# Interface edits in a minibinder for 3-ketoacyl-ACP reductase

The binder covered a surface of helices and loops on 3-ketoacyl-ACP reductase from the Terrabacteria group. This surface included a histidine-bearing loop leading into a helix, a loop with adjacent lysine and glutamate residues, and a helical stretch of mixed nonpolar and acidic side chains.

Target sequence: MKKVAIITGSATGLGKQTAIALAKAGNQVVINYVHSQAAAEETAGLIQAKYEVDTLIVQGDMRQIDDVQRLVSETKARFGRIDILVHNAGPFIKEQKKLSEYDLSDWQSMIDGNLNSYFYLLHAVLPEMIKNQWGRIVMLGFEKVGNAPAWRYRSAYAASKSGAASLTRTVALEEAENGITVNMVCPGDIKGAFKEMTIKEAMQVPFEGKRRPGVGEDIARTIAFLCDEQSDYLTGSIIEVTGGKEVLAKRNQR

Starting minibinder, 83 residues: NKEIEELLEKAEDNLDRVEDLLEDLPDEKIDDELYMKVRKLMFKSIKPLPPEEKIKVLKEAIKEQEKAIEKYEKILEEVKKKN

All structures and all gains or losses in binding were computed predictions, and none was checked by experiment. Each mutant was made from, and compared with, the best design at that point, called the parent. Target residues are labelled as such, and all others belong to the binder.

## Proline in place of Asp27

Proline in place of Asp27 was predicted to strengthen binding. This loop position traded a hydrogen bond to target His35 for glancing contact with target Val34 and Gln59, while Asp32 gained packing against target Ser36 and a hydrogen bond to the backbone of target Gln37. Proline may have stiffened the loop and helped seat the second helix. The mutant became the parent.

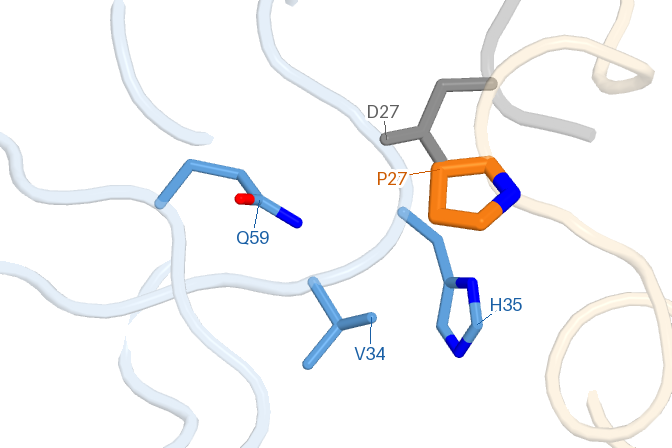
Proline (orange) in place of Asp27 (gray), with target Val34, His35 and Gln59 (blue). Dashes in these pictures mark polar contacts in a single prediction; the text follows the consensus of the predictions, so the two can differ.

## Leucine in place of Glu12 and of Asp32

With leucine in place of both Glu12 and Asp32, the mutant ranked far lower. Glu12, in the first helix, had only grazed target Lys191, Gly192 and Phe194, whereas Asp32, in the second, had hydrogen-bonded to target Ser36 and the backbone of target Gln37 and Ala38. The mutant could not be placed reliably on the target, and this pairing did not separate the two edits. Neither was kept.

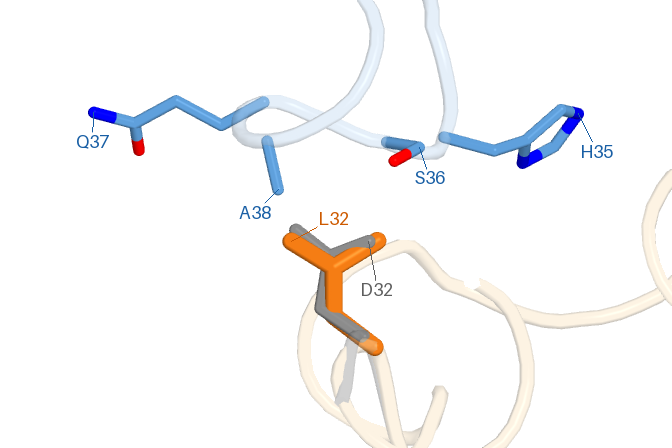
Leucine in place of Asp32, laid onto the parent's pose beside target His35, Ser36, Gln37 and Ala38.

## Tyrosine in place of Leu22, lysine in place of Phe43

Tyrosine in place of Leu22 with lysine in place of Phe43 gave a poorer predicted binder, and the parent stayed. In the first helix, Tyr22 lay against target His35 and Ser36 but lacked leucine's backbone hydrogen bond to that histidine. In the second, Phe43 had rested on target Ala193 and Glu196. Lys43 formed a salt bridge with the glutamate but left the alanine and sat near target Lys16. Repulsion and lost contacts may have outweighed both this bridge and a new one from Arg39 to target Glu42.

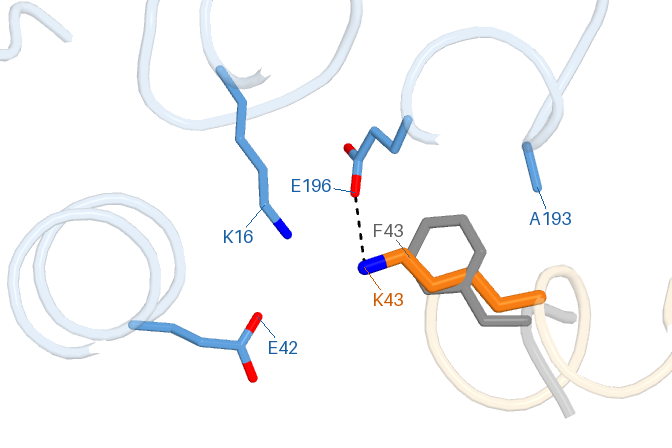
Lysine in place of Phe43, with target Lys16, Glu42, Ala193 and Glu196.

## Valine in place of Ile30, glutamate in place of Lys47

Valine in place of Ile30 with glutamate in place of Lys47 left predicted binding about the same. Of these loop residues, Val30 still met target His35, and Glu47 gave up only a marginal contact with target Glu201. New contacts from Glu12 to target Phe194, and from Leu25 and Pro27 to target His35, brought no net benefit. The edits were not carried forward.

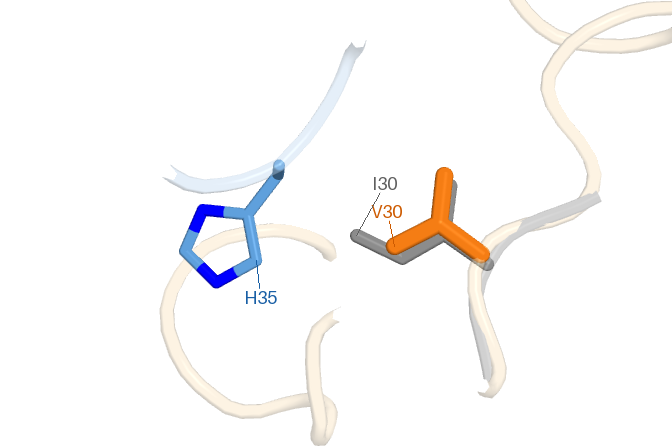
Valine in place of Ile30, with target His35.

## Glutamine in place of Tyr35

Glutamine in place of Tyr35 was predicted to weaken binding greatly and was dropped. The tyrosine, in the second helix, had leaned on target Ser36, and without it no dependable binding mode emerged. Its broad, rigid ring probably supplied packing that a flexible amide could not.

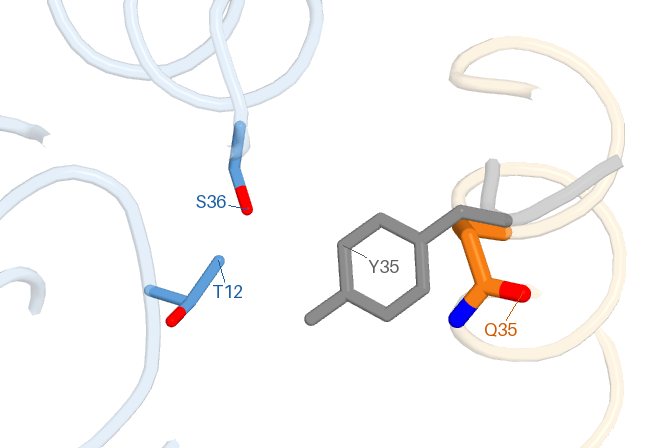
Glutamine in place of Tyr35, with target Thr12 and Ser36.

## Leucine in place of Asp32

Leucine in place of Asp32, on its own, ranked far lower and was discarded. The binder's position again became uncertain, so this edit was sufficient to account for the earlier double mutant. Aspartate suits the exposed backbone amides at the start of a helix, here target Gln37 and Ala38. A leucine side chain cannot hydrogen-bond to these or to target Ser36, which likely explains the loss.

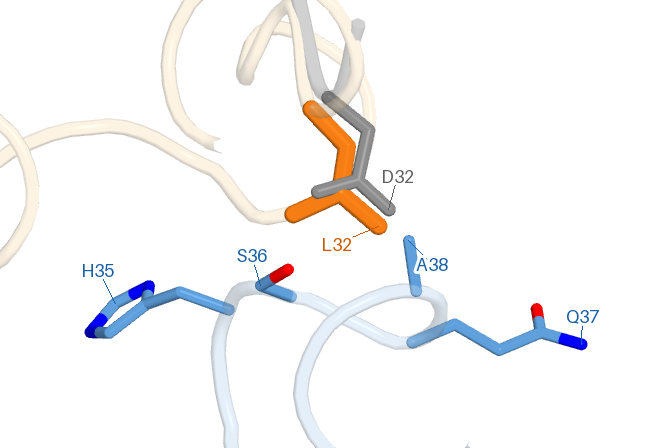
Leucine in place of Asp32, superimposed on the parent's pose with target His35, Ser36, Gln37 and Ala38.

## Asparagine in place of Asp32

The mutant with asparagine in place of Asp32 was expected to be a weaker binder. Asn32 remained against target Ala38 but lost the hydrogen bonds to target Ser36 and the adjoining backbone. Because the two side chains are similar in shape, the charged carboxylate appeared to matter. Aspartate was retained.

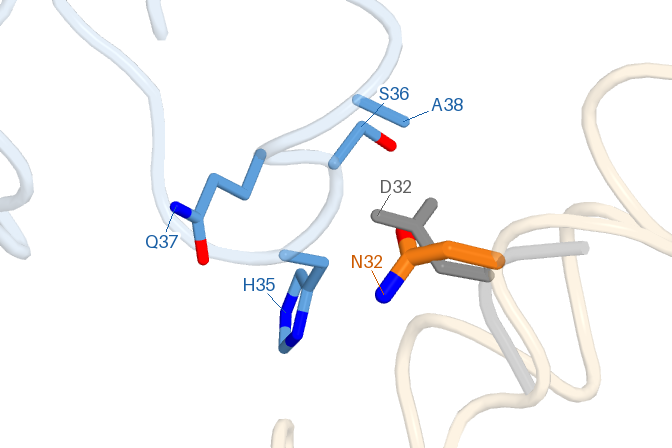
Asparagine in place of Asp32, with target His35, Ser36, Gln37 and Ala38.

## Tryptophan in place of Asp20

Tryptophan in place of Asp20 ranked about level with the parent and was not adopted. Both side chains reached from the first helix to lie against target Lys94. The large ring found no additional partner, which may be why it offered no advantage.

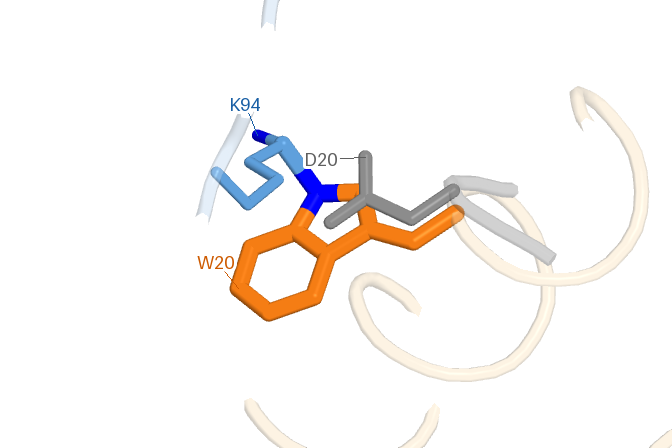
Tryptophan in place of Asp20, with target Lys94.

## Valine in place of Ile46

Valine in place of Ile46, at the end of the second helix, left predicted binding essentially unchanged. The shorter side chain kept target Ala193 and Phe194 within reach but lost target Met197, suggesting that the methionine contact was dispensable. The parent was retained.

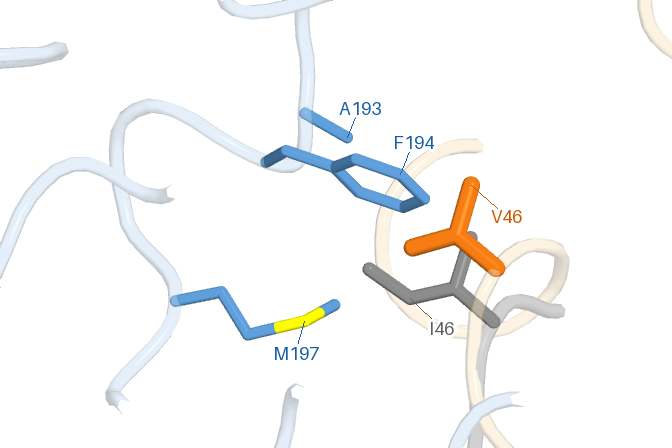
Valine in place of Ile46, with target Ala193, Phe194 and Met197.

## Lysine in place of Asp24

Lysine in place of Asp24 was predicted to boost binding. The aspartate, in the first helix, had no lasting contact with the target, whereas lysine formed a salt bridge with target Glu95. Its greater length and positive charge probably suited this acidic partner. The mutant became the parent.

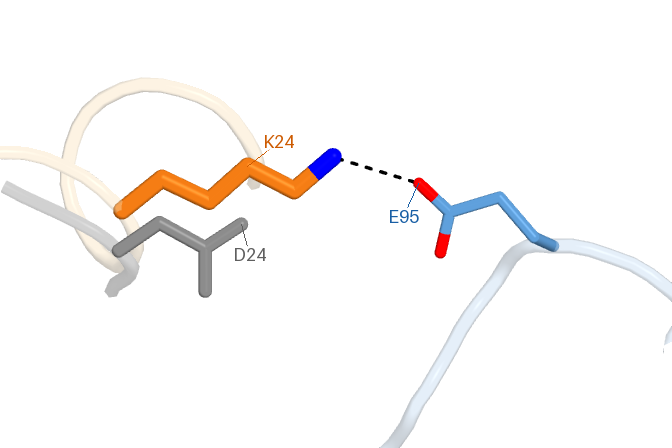
Lysine in place of Asp24, with target Glu95.

## Arginine in place of Leu22

Arginine in place of Leu22 was predicted to diminish binding and was set aside. Leucine had lightly brushed target His35, and arginine did the same to target His35 and Ser36, while Pro27 gained packing against the histidine. These contacts did not explain the decline.

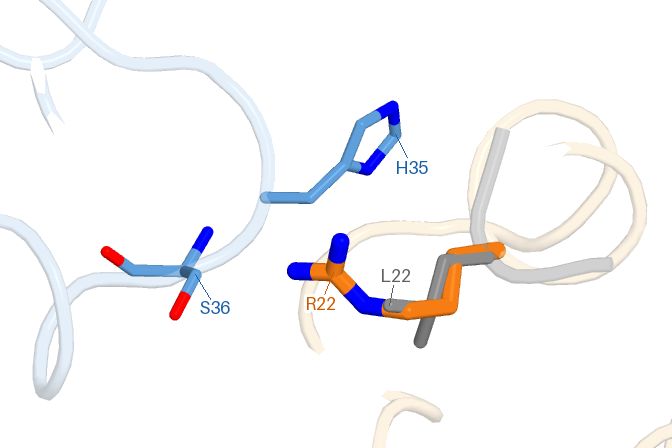
Arginine in place of Leu22, with target His35 and Ser36.

## Leucine in place of Ile30

Leucine in place of Ile30 gave a better predicted binder, which became the parent. Isoleucine had met only target His35, but leucine also reached target Ser36. Leu22 and Pro27 settled against the histidine, and Pro27 against target Val34, although Lys47 lost a salt bridge to target Glu201. The different branching of leucine may have allowed a closer fit around the target loop.

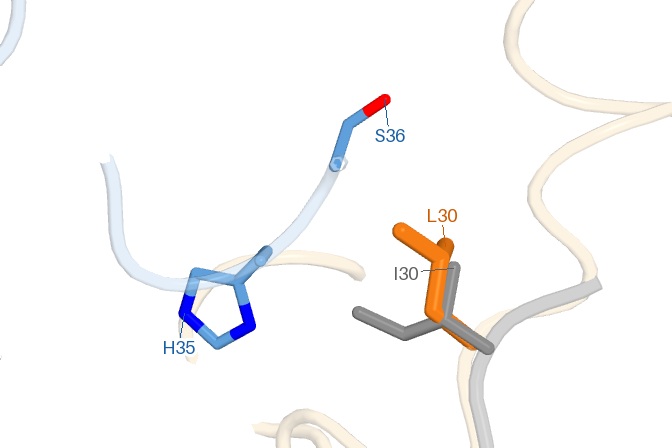
Leucine in place of Ile30, with target His35 and Ser36.

## Glutamate in place of Pro27

With glutamate in place of Pro27, the mutant was expected to be a much weaker binder. A hydrogen bond to target Gln59 replaced the packing against target Val34 and His35, and Asp20 lost contact with target Lys94. As with the original aspartate, a polar contact seemed a poor substitute for proline's rigid, nonpolar ring. Proline stayed.

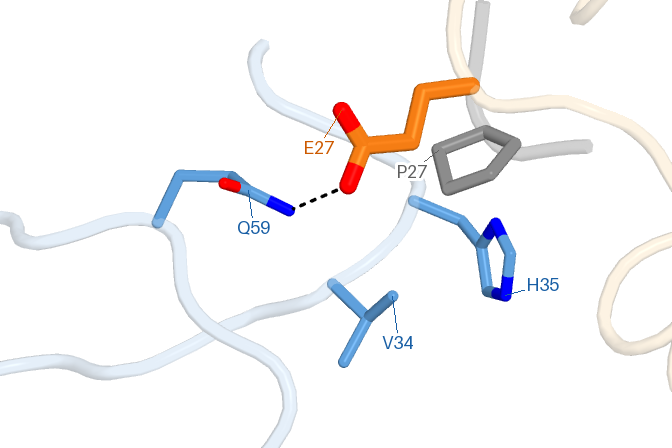
Glutamate in place of Pro27, with target Val34, His35 and Gln59.

## Lysine in place of Arg39 and of Phe43

Lysine in place of both Arg39 and Phe43 ranked lower, and neither edit was kept. In the second helix, Lys39 preserved arginine's contact with target Thr12 and its salt bridge to target Glu196. Lys43 lost the ring's packing against that glutamate and again brought positive charge near target Lys16. Position 43 was the likelier cause, although this mutant did not separate the two edits.

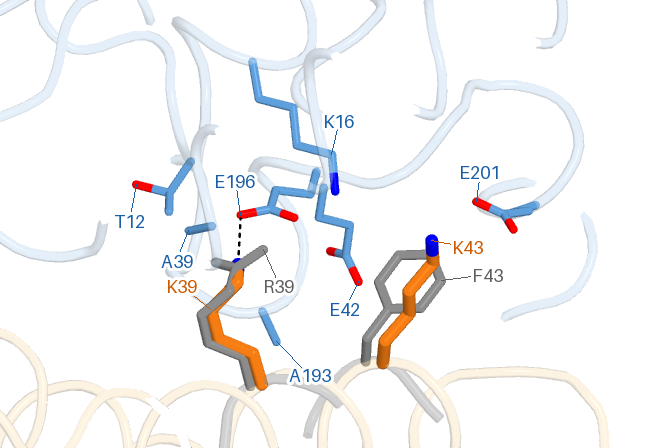
Lysine in place of Arg39 and of Phe43, with target residues including Thr12, Lys16, Ala193 and Glu196.

## Proline in place of Asp16, tyrosine in place of Pro48

Proline in place of Asp16 with tyrosine in place of Pro48 was predicted to weaken binding sharply. Position 16 lost its salt bridge to target Lys94, loop position 48 no longer met target Gln204, and Glu12 came away from target Lys191. Proline lacks a backbone amide hydrogen and may also have distorted the first helix, but the effects of the two edits were not separated. Both were dropped.

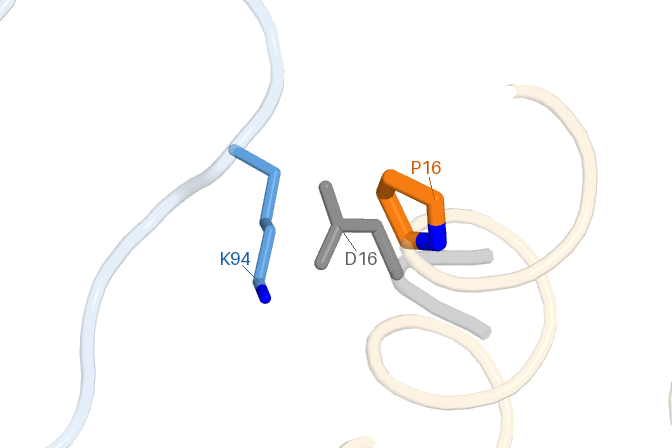
Proline in place of Asp16, with target Lys94.

## Glutamate in place of Lys24, valine in place of Leu30

Glutamate in place of Lys24 with valine in place of Leu30 made a poorer predicted binder. Glu24 could not sustain the salt bridge to the likewise acidic target Glu95, and the shorter Val30 lost target Ser36 and only skimmed target His35. Pro27 also left target Val34, while Asp20 gained a salt bridge to target Lys94. Either edit could have contributed, and the parent stood.

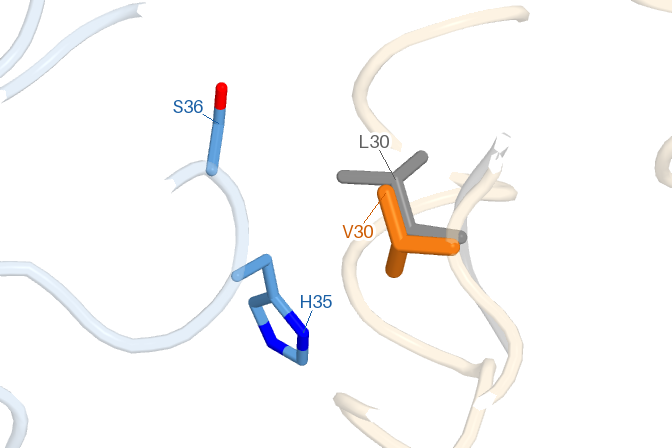
Valine in place of Leu30, with target His35 and Ser36.

## Valine in place of Leu22, leucine in place of Ile46

Valine in place of Leu22 with leucine in place of Ile46 ranked higher, and both edits were kept. Val22 maintained the packing and backbone hydrogen bond with target His35. Leu46 held target Phe194 but lost target Ala193 and Met197, and contacts from Glu12 to target Lys191 and from Pro48 to target Gln204 also disappeared. The contacts did not account for the gain, and neither edit could be credited alone.

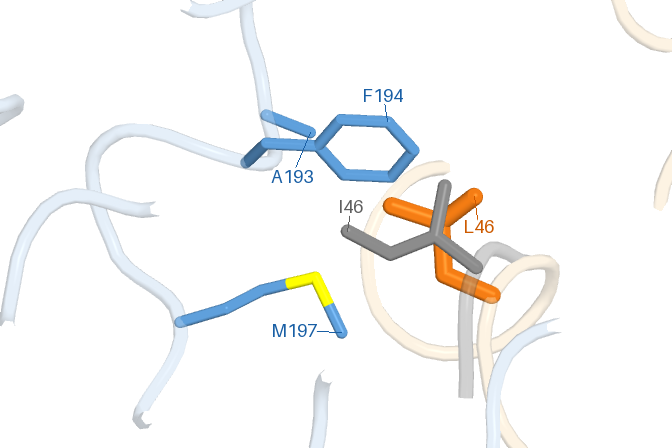
Leucine in place of Ile46, with target Ala193, Phe194 and Met197.

## Lysine in place of Met36 and of Arg39

Lysine in place of both Met36 and Arg39 gave a far poorer predicted binder. In the parent's second helix, Met36 had rested against target Ala38, Ala39 and Glu42, while Arg39 had met target Thr12 and formed a salt bridge with target Glu196. No reliable placement on the target emerged for the mutant. Lys39 had preserved its contacts in an earlier mutant, so a charge at position 36, facing two nonpolar alanines, was the more plausible cause, although neither edit was tested alone. The parent was retained.

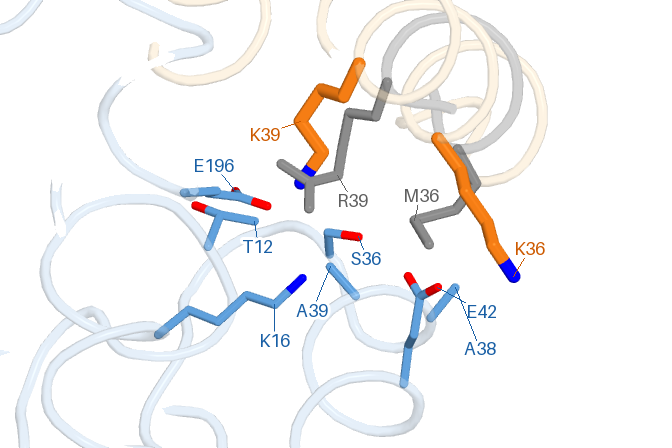
Lysine in place of Met36 and of Arg39, with target residues including Thr12, Ala38, Ala39, Glu42 and Glu196.

## The final design

The best design overall carried Val22, Lys24, Pro27, Leu30 and Leu46. It ranked far higher than the starting design, and its interface was predicted with confidence.

Final sequence: NKEIEELLEKAEDNLDRVEDLVEKLPPEKLDDELYMKVRKLMFKSLKPLPPEEKIKVLKEAIKEQEKAIEKYEKILEEVKKKN

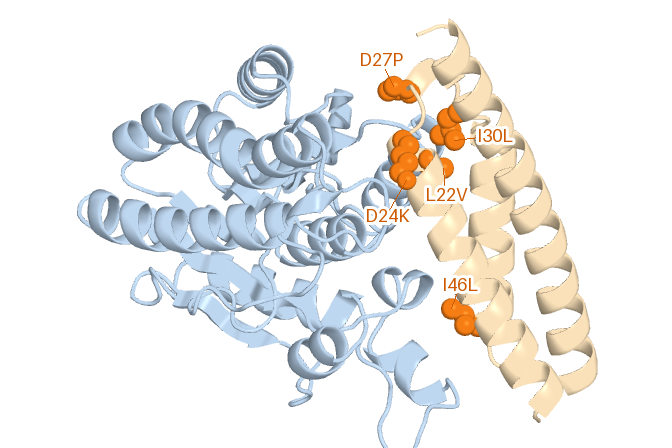
The final complex, with the target in pale blue, the binder in pale orange and side chains that differ from the start as orange spheres.

## What the predictions favored

The predictions favored a close fit around target residues Val34 to Ala38. Asp32 supplied a carboxylate for target Ser36 and the start of the adjoining helix, and even asparagine fell short there. Tyr35 offered an aromatic ring, while Pro27 and Leu30 provided nonpolar packing around target His35. At position 22, the higher-ranked designs carried valine or leucine rather than arginine or tyrosine, although only arginine was tested alone.

Elsewhere, the predictions favored a positive side chain at position 24, facing target Glu95. Paired edits gave less direct support for keeping Asp16 beside target Lys94, Met36 against the target helix bearing Ala38 and Ala39, and Arg39 and Phe43 near target Glu196. Position 46 accepted several aliphatic side chains, all touching target Phe194, and position 20 tolerated tryptophan. The clearest changes to avoid were loss of the carboxylate at 32, glutamine at 35 and an acidic residue at 27. Lysine at 36 or 43 and proline at 16 appeared only in lower-ranked double mutants and remained suspect.